# Designing a minibinder against a CheW-like domain

The target is a CheW-like domain-containing protein from Desertifilum.

Target sequence: MLTLICYIGNERYAIDAQRVVEVIPLVELKKLAYSSPNANSESENSPNYIAGLLNYRGQIVPVIDLSQLLFGTPARPYLSTRIVITQYPGEDAAFYLLGLIAERLSDTLNIQPAAWMNPGIQLDNAPFLGEIVTDEQGMIQQLKIESLLLQTHAKRLMAGEGED

Starting minibinder: MSKLEIAKELVKKLGYEYLASEDNVVVLAENKKIELDGKKIKAEKVKILVLDFDGKVSVFVFFTYKGKEYEKVLTFEEFLEIIEQ

Predicted starting complex, target first:
Amino acid sequence: MLTLICYIGNERYAIDAQRVVEVIPLVELKKLAYSSPNANSESENSPNYIAGLLNYRGQIVPVIDLSQLLFGTPARPYLSTRIVITQYPGEDAAFYLLGLIAERLSDTLNIQPAAWMNPGIQLDNAPFLGEIVTDEQGMIQQLKIESLLLQTHAKRLMAGEGED
Amino acid sequence: MSKLEIAKELVKKLGYEYLASEDNVVVLAENKKIELDGKKIKAEKVKILVLDFDGKVSVFVFFTYKGKEYEKVLTFEEFLEIIEQ
């Protein structure tokens, strides 16, 4: 699998390069209107890991902050920080665009399918975390872009229907 | 002139459909001869991703051939050979 390697919270993650449309610099995003921590608000469950909306070449694209999603801390807005524009298939064979803020896109790797290992533990709150490969620098974990949409979508649906 | 700047200028000059930003150029093409398993084949749909991270240039090609999807690492020279066809 051809991959982009990024650092998120000093950990390495692999993004499937087949899903990549373009890598762009970090730019200002339109913030979501209802990210209020009001204790009296019934809609307190706004997804804070959505950094905002991007006008990407005339199309409005939601952008996820991967550092916020994984570690609860916003990505640093400096030198190596990028937005990875990805595409993922929709239900009707249409493709949807999703932006991912990644702090350090530092390398590319061709990771052989046989090198991926199951972590042996399934994290229920993180279906977007995949298999692991190990190299001389340590562990690299796959990010499943298709599951990032599901996580974001499920969060909104659960806020409207309640959580179990 | 960096490899990324060369790639951007060349794909523009040759009239490809492309996306360009500070760190990459993405080229969309059709009907290109690409080496697969030691043979030159005619790839139907072709996407080439040229990435520059701090002077490290990587080139990926994603293509279809006979209804199947393939992916391959290219050298920059192999990228140039494909787009100049």
């Amino acid at each position: 699998m051809l991959t982009l390697i990024c650092y998120i919270g000093n950990e390495r993650y692999a993004i499937d390069a087949q899903r990549v449309v373009e890598v762009i610099p970090l730019v200002e995003l339109k913030k979501l209107a209802y990210s209020s921590p009001n204790a009296n608000s019934e809609s307190e469950n706004s997804p804070n890991y959505i950094a905002g909306l991007l006008n990407y070449r005339g199309q409005i694209v939601p952008v996820i902050d991967l550092s916020q999603l994984l570690f609860g801390t916003p990505a640093r807005p400096y030198l190596s920080t990028r937005i990875v524009i990805t595409q993922y298939p929709g239900e009707d064979a249409a493709f949807y665009l999703l932006g991912l803020i990644a702090e350090r896109l530092s390398d590319t790797l061709n990771i052989q399918p046989a090198a991926w290992m199951n972590p042996g533990i399934q994290l229920d709150n993180a279906p977007f975390l995949g298999e692991i490969v190990t190299d001389e620098q340590g562990m690299i974990q796959q990010l499943k872009i298709e599951s990032l949409l599901l996580q974001t979508h499920a969060k909104r649906l659960m806020a409207g229907e309640g959580e179990d | 002139m960096s490899k990324l700047e060369i790639a951007k200028e060349l794909v523009k000059k040759l009239g490809y459909e492309y996306l360009a930003s500070e760190d990459n150029v993405v080229v969309l093409a059709e009907n290109k001869k690409i080496e697969l398993d030691g043979k030159k084949i005619k790839a139907e749909k072709v996407k080439i991703l040229v990435l520059d991270f701090d002077g490290k240039v990587s080139v990926f090609v994603f293509f279809t051939y006979k209804g199947k999807e393939y992916e391959k690492v290219l050298t920059f020279e192999e990228f140039l050979e494909i787009i100049e066809q």

Every structure and every effect on binding described here comes from computed models of the complex, and none has been measured.

## The binder's strands against target Leu2, Gln18 and Val20

The first candidate carries Glu69→His in the binder's fifth strand, where the glutamate hydrogen-bonds to target Gln18. The calculation strongly disfavors it. The binder can no longer be placed reliably, so there are no contacts to explain the result.

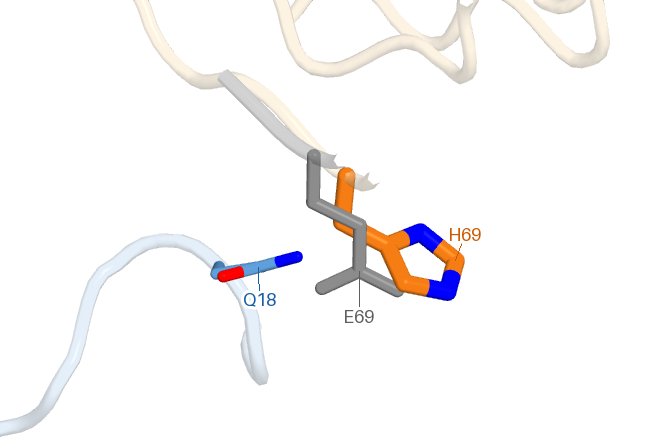
Glu69→His beside target Gln18, with the old side chain in gray, the new one in orange and the target in blue. Each close-up shows one of several predicted models, with close polar atoms joined by dashes; the text follows the consensus of the predictions, so the two can differ.

Along the same strand, Glu71→Phe replaces a residue that rests on target Leu2 and hydrogen-bonds to its backbone, close to the like charge of target Asp16. Predicted affinity falls sharply, and no dependable complex emerges. Phenylalanine cannot make that hydrogen bond, which may matter more than relief from the neighboring charge.

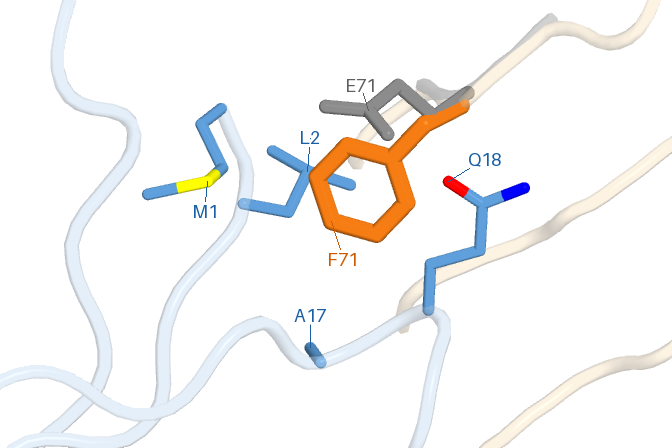
Glu71→Phe, laid onto the parent's pose, with target Met1, Leu2, Ala17 and Gln18.

Leu49→Phe enlarges a third-strand residue that lies against target Val20. This is a much poorer predicted binder. The ring reaches target Val21 as well as Val20, and binder Phe53 gains target Leu4, but binder Lys47 loses its hydrogen bond to the backbone of target Gln18. The extra bulk probably disturbs the fit next door.

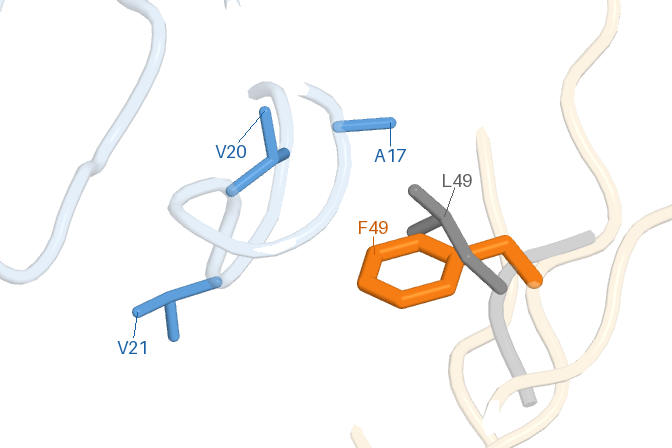
Leu49→Phe with target Ala17, Val20 and Val21.

Glu69→Lys reverses the charge of the residue bonded to target Gln18. Predicted affinity is essentially unchanged, and the starting design remains the parent sequence. The lysine only grazes Gln18, which suggests that this hydrogen bond is dispensable and that its loss does not account for the histidine result.

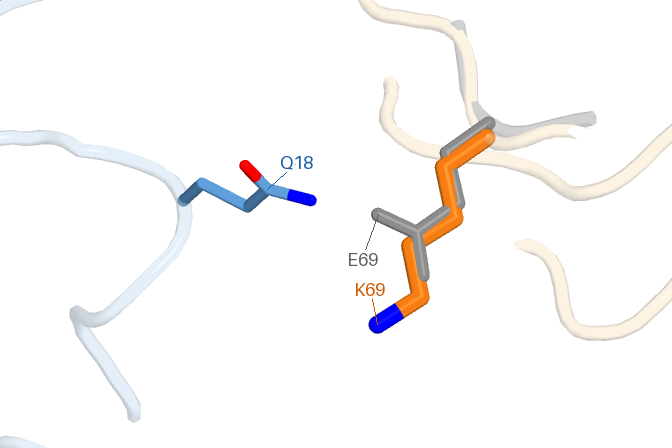
Glu69→Lys next to target Gln18.

## Around target Arg57, Val23 and Thr108

In the binder's first strand, Leu19→Arg changes a residue that contacts target Glu22 and Arg57. The substitution is expected to help, and it enters the parent sequence. Arginine keeps both contacts and extends to target Val21. Its long side chain, perhaps aided by the nearby acidic Glu22, seems to compensate for bringing a positive charge close to Arg57.

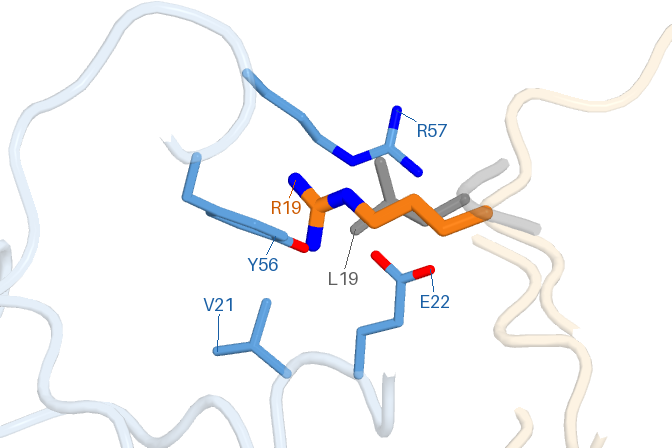
Leu19→Arg among target Val21, Glu22, Tyr56 and Arg57.

Phe53→Asp exchanges a third-strand ring that covers target Leu4 and the stretch from Leu105 to Thr108. Predicted affinity decreases steeply, and the model finds no convincing placement. A short carboxylate is presumably unable to cover this patch and costly to remove from water.

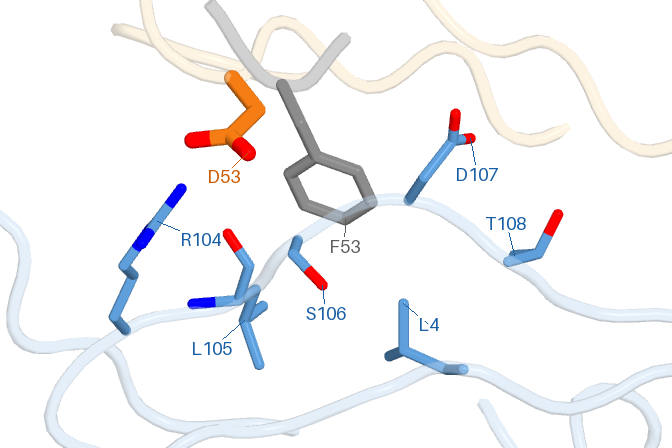
Phe53→Asp with target Leu4 and Arg104 through Thr108.

The next candidate has Asn24→Trp in the second strand, where asparagine touches target Val23 and hydrogen-bonds to its backbone. It is heavily disfavored by the calculation. The docking becomes uncertain; a plausible reason is that an indole is too large for a site where a small polar group meets the target's main chain.

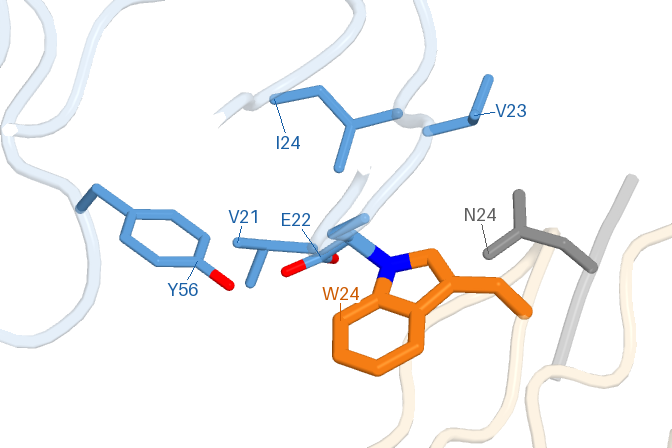
Asn24→Trp with target Val21 through Ile24 and Tyr56.

Lys47→Ile alters the third-strand residue that hydrogen-bonds to the backbone of target Gln18 and Val20. This is expected to hurt badly, and no trustworthy arrangement of the chains is found. Isoleucine has no side-chain donor for backbone carbonyls, so an anchor has probably been lost.

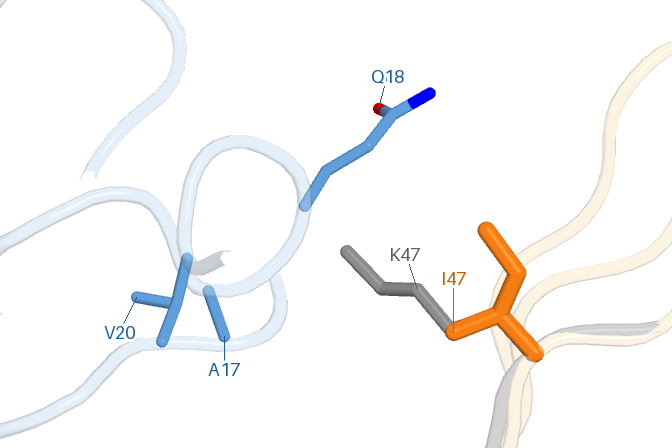
Lys47→Ile, superposed on the parent's pose, with target Ala17, Gln18 and Val20.

Asn24→Arg and Glu71→Ala come together, replacing residues that contact target Val23 and Leu2, respectively, and bond to their backbones. The pair gives a far poorer predicted binder, which sits differently on the target. Arg24 now bonds to the backbone of target Leu32 and Ala33 and leans on Tyr34, near the like charge of Lys30, while binder Ala71 makes only glancing contacts. Losing both original attachments may release the binder from its site, though the effects cannot be separated.

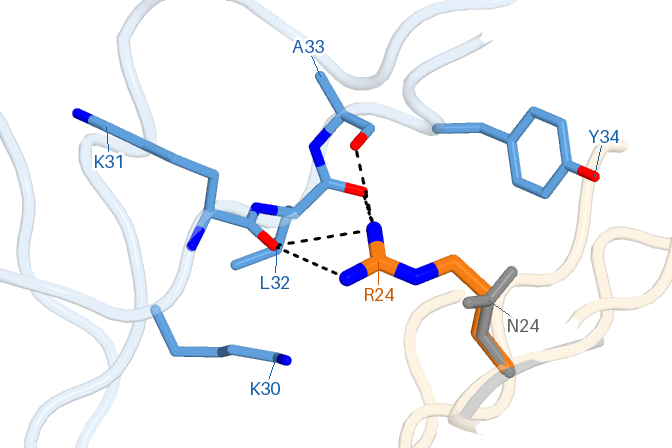
Asn24→Arg, with the old binder laid onto the new pose, beside target Lys30 through Tyr34.

Phe60→Trp enlarges a fourth-strand ring seated among target Leu2, Ala17 and Thr108. Predicted affinity drops a long way. With no reliable complex to inspect, one can only infer that this space accommodates a phenyl ring better than an indole.

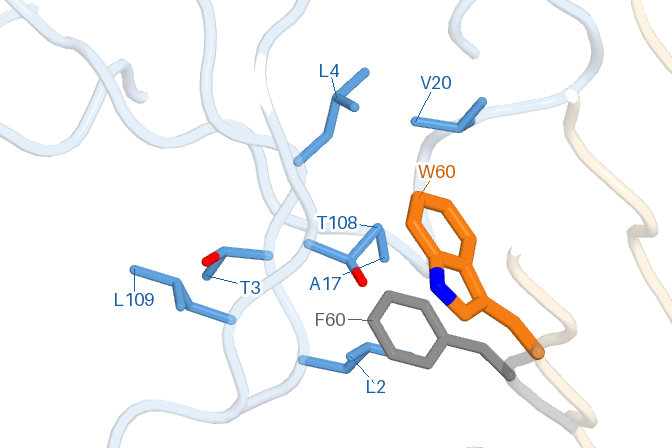
Phe60→Trp amid target residues including Leu2, Leu4, Ala17, Val20 and Thr108.

On the fifth strand, Val73→Phe changes a residue that meets target Asn110. The calculation disfavors it by a wide margin, even though the ring adds target Leu2, Thr108 and Leu109 to that contact. The contacts do not explain the loss, a reminder that touching more of the target need not mean fitting it better.

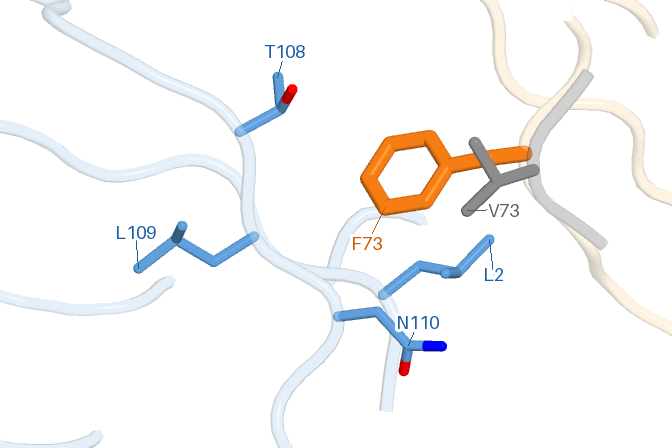
Val73→Phe with target Leu2, Thr108, Leu109 and Asn110.

## The target backbone at Val23 and Leu2

Asn24→Asp puts a charge, with little change of shape, on the residue bonded to the backbone of target Val23. Predicted affinity decreases, though less than with tryptophan. Aspartate retains both the bond and the packing with Val23, but lies close to target Glu22. Repulsion between the acids is the likely cost.

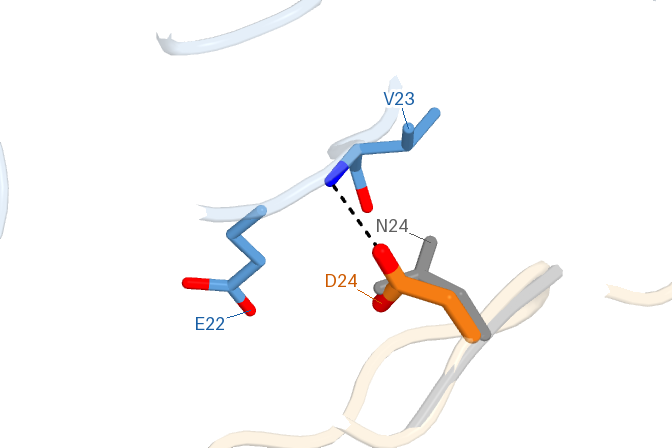
Asn24→Asp beside target Glu22 and Val23.

Glu71→His returns to the glutamate that touches target Leu2 and bonds to its main chain. This candidate is a much weaker predicted binder. Histidine still touches Leu2 but lacks the hydrogen bond, while binder Arg19 gains one to target Tyr56. Together with the phenylalanine result, this suggests that the carboxylate's hold on the backbone is what matters at position 71.

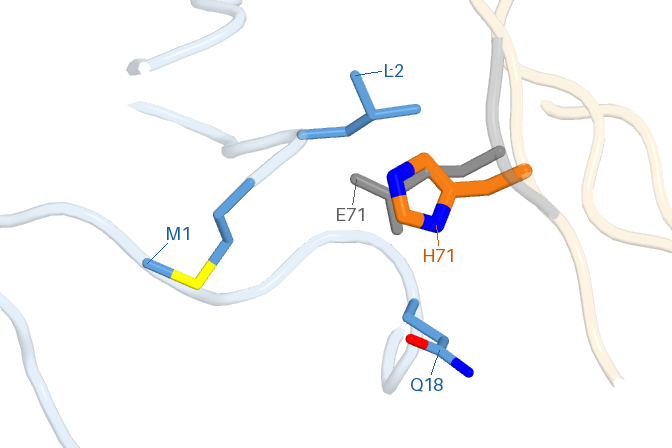
Glu71→His with target Met1, Leu2 and Gln18.

In the loop after the binder's first strand, Ser21→Pro replaces another hydrogen-bond partner of the target Val23 backbone. It is expected to hurt considerably. Proline lies against target Glu22, Val23 and Ile24, and Glu22 also gains a salt bridge from binder Arg19 and a contact from binder Val26. These additions apparently cannot offset the missing hydrogen bond, or perhaps the constraint that proline places on the loop.

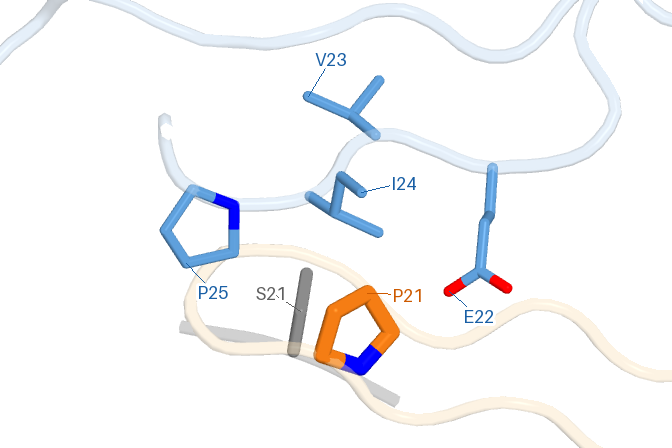
Ser21→Pro along target Glu22 through Pro25.

## The surfaces near target Arg82 and Ala17

In the same loop, Asp23→Tyr replaces a residue that forms a salt bridge with target Arg82. The calculation favors it, and it joins Arg19 in the parent sequence. The ring spreads over target Val23, Ile24 and Pro25 while still touching Arg82. Elsewhere, binder Arg19 bonds to target Tyr56, and binder Asn24 and Phe53 reach target Glu22 and Val23, respectively. Covering this largely nonpolar patch is probably worth more than the ion pair.

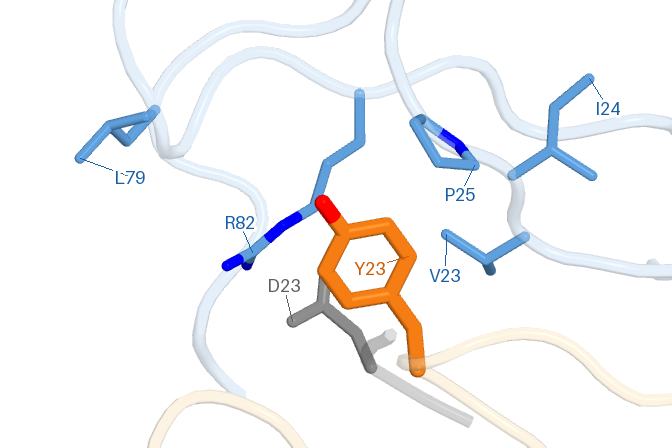
Asp23→Tyr with target Val23, Ile24, Pro25, Leu79 and Arg82.

Another candidate combines Asn24→Ser with Phe62→Tyr. The asparagine contacts target Glu22 and Val23 and bonds to the latter's backbone, while the fourth-strand phenylalanine sits on target Leu2, Ala17 and Gln18. Predicted affinity increases, and both substitutions are carried forward.

Serine preserves the interactions with Val23, and tyrosine keeps the ring's contacts while adding a hydrogen bond to the Gln18 backbone. Binder Ser21, Val26 and Phe53 also pick up target Glu22, Val21 and Arg82, respectively. The new bond or a closer fit around the smaller serine could be responsible, and neither substitution can be credited alone.

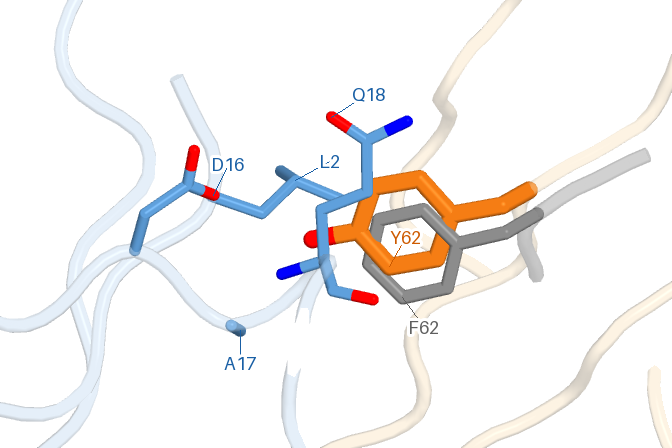
Phe62→Tyr with target Leu2, Asp16, Ala17 and Gln18.

Leu49→His changes a leucine that now rests on target Ala17 and Val20. The calculation strongly disfavors it. Histidine keeps only Val20, and binder Arg19, Ser21 and Val26 lose contacts along target Val21 and Glu22, although the backbone of binder Asp52 gains a bond to target Arg82. As with phenylalanine, a flat ring seems to fit here less well than leucine, and histidine's polarity may add to the cost.

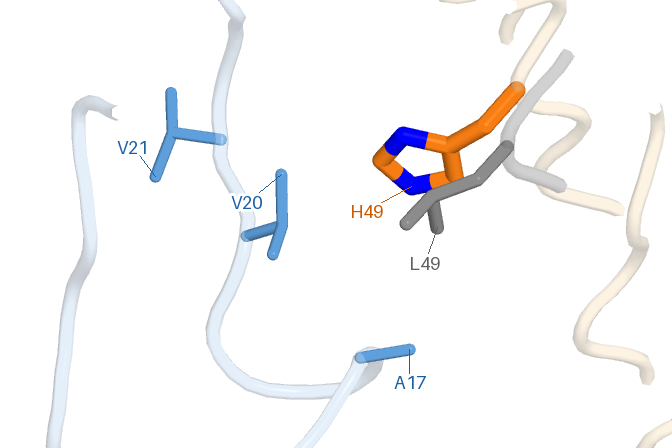
Leu49→His near target Ala17, Val20 and Val21.

Tyr62→Leu replaces the ring that spans target Leu2, Ala17 and Gln18 and bonds to the Gln18 backbone. Predicted affinity falls greatly, so the parent sequence stands. Leucine touches only Gln18, without the bond, and the same contacts along target Val21 and Glu22 disappear. Binder Val26 moves to Glu22, binder Tyr23 bonds to the backbone of target Leu79, and the backbone of binder Asp52 bonds to target Arg82. Leucine probably lacks the reach to hold this side of the interface in place.

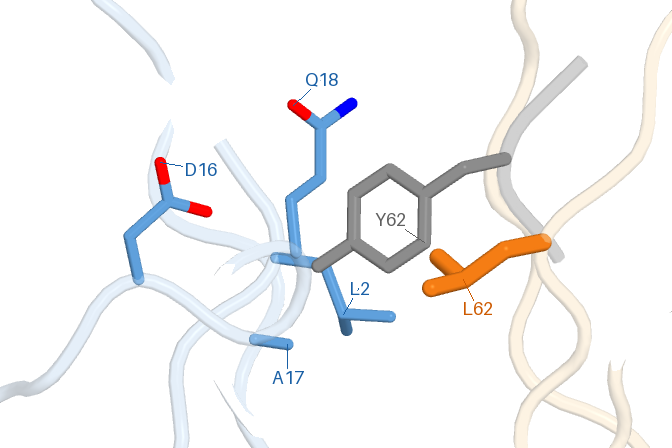
Tyr62→Leu beside target Leu2, Asp16, Ala17 and Gln18.

## The interface as a whole

The best design carries Leu19→Arg, Asp23→Tyr, Asn24→Ser and Phe62→Tyr. It is a far better predicted binder than the starting sequence, and its interface is modelled with confidence.

Final minibinder: MSKLEIAKELVKKLGYEYRASEYSVVVLAENKKIELDGKKIKAEKVKILVLDFDGKVSVFVYFTYKGKEYEKVLTFEEFLEIIEQ

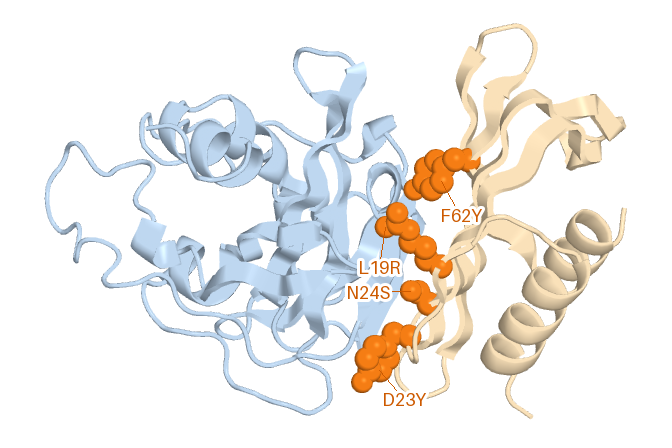
The final complex, with the target in pale blue, the binder in pale orange and the side chains that differ from the start as orange spheres.

The predictions favor a binder that hydrogen-bonds to this target's exposed backbone. That means small, neutral polar side chains at binder positions 21 and 24 for target Val23, lysine at 47 for target Gln18 and Val20, and glutamate at 71 for target Met1 and Leu2. The bond from binder Glu69 appears less important, since lysine is tolerated there, although histidine is not.

Around these anchors, the models favor closely matched packing: leucine at binder position 49 on target Ala17 and Val20, phenylalanine at 53 over target Leu4 and Leu105 through Thr108, and phenylalanine at 60 with an aromatic ring at 62 around target Leu2 and Ala17. They also prefer tyrosine to aspartate at binder position 23, between target Pro25 and Arg82, and the longer arginine to leucine at 19.

They argue against trading backbone hydrogen bonds for extra packing, placing acids at binder positions 24 or 53, introducing rings at 24, 49 or 73, enlarging the ring at 60, or removing the one at 62.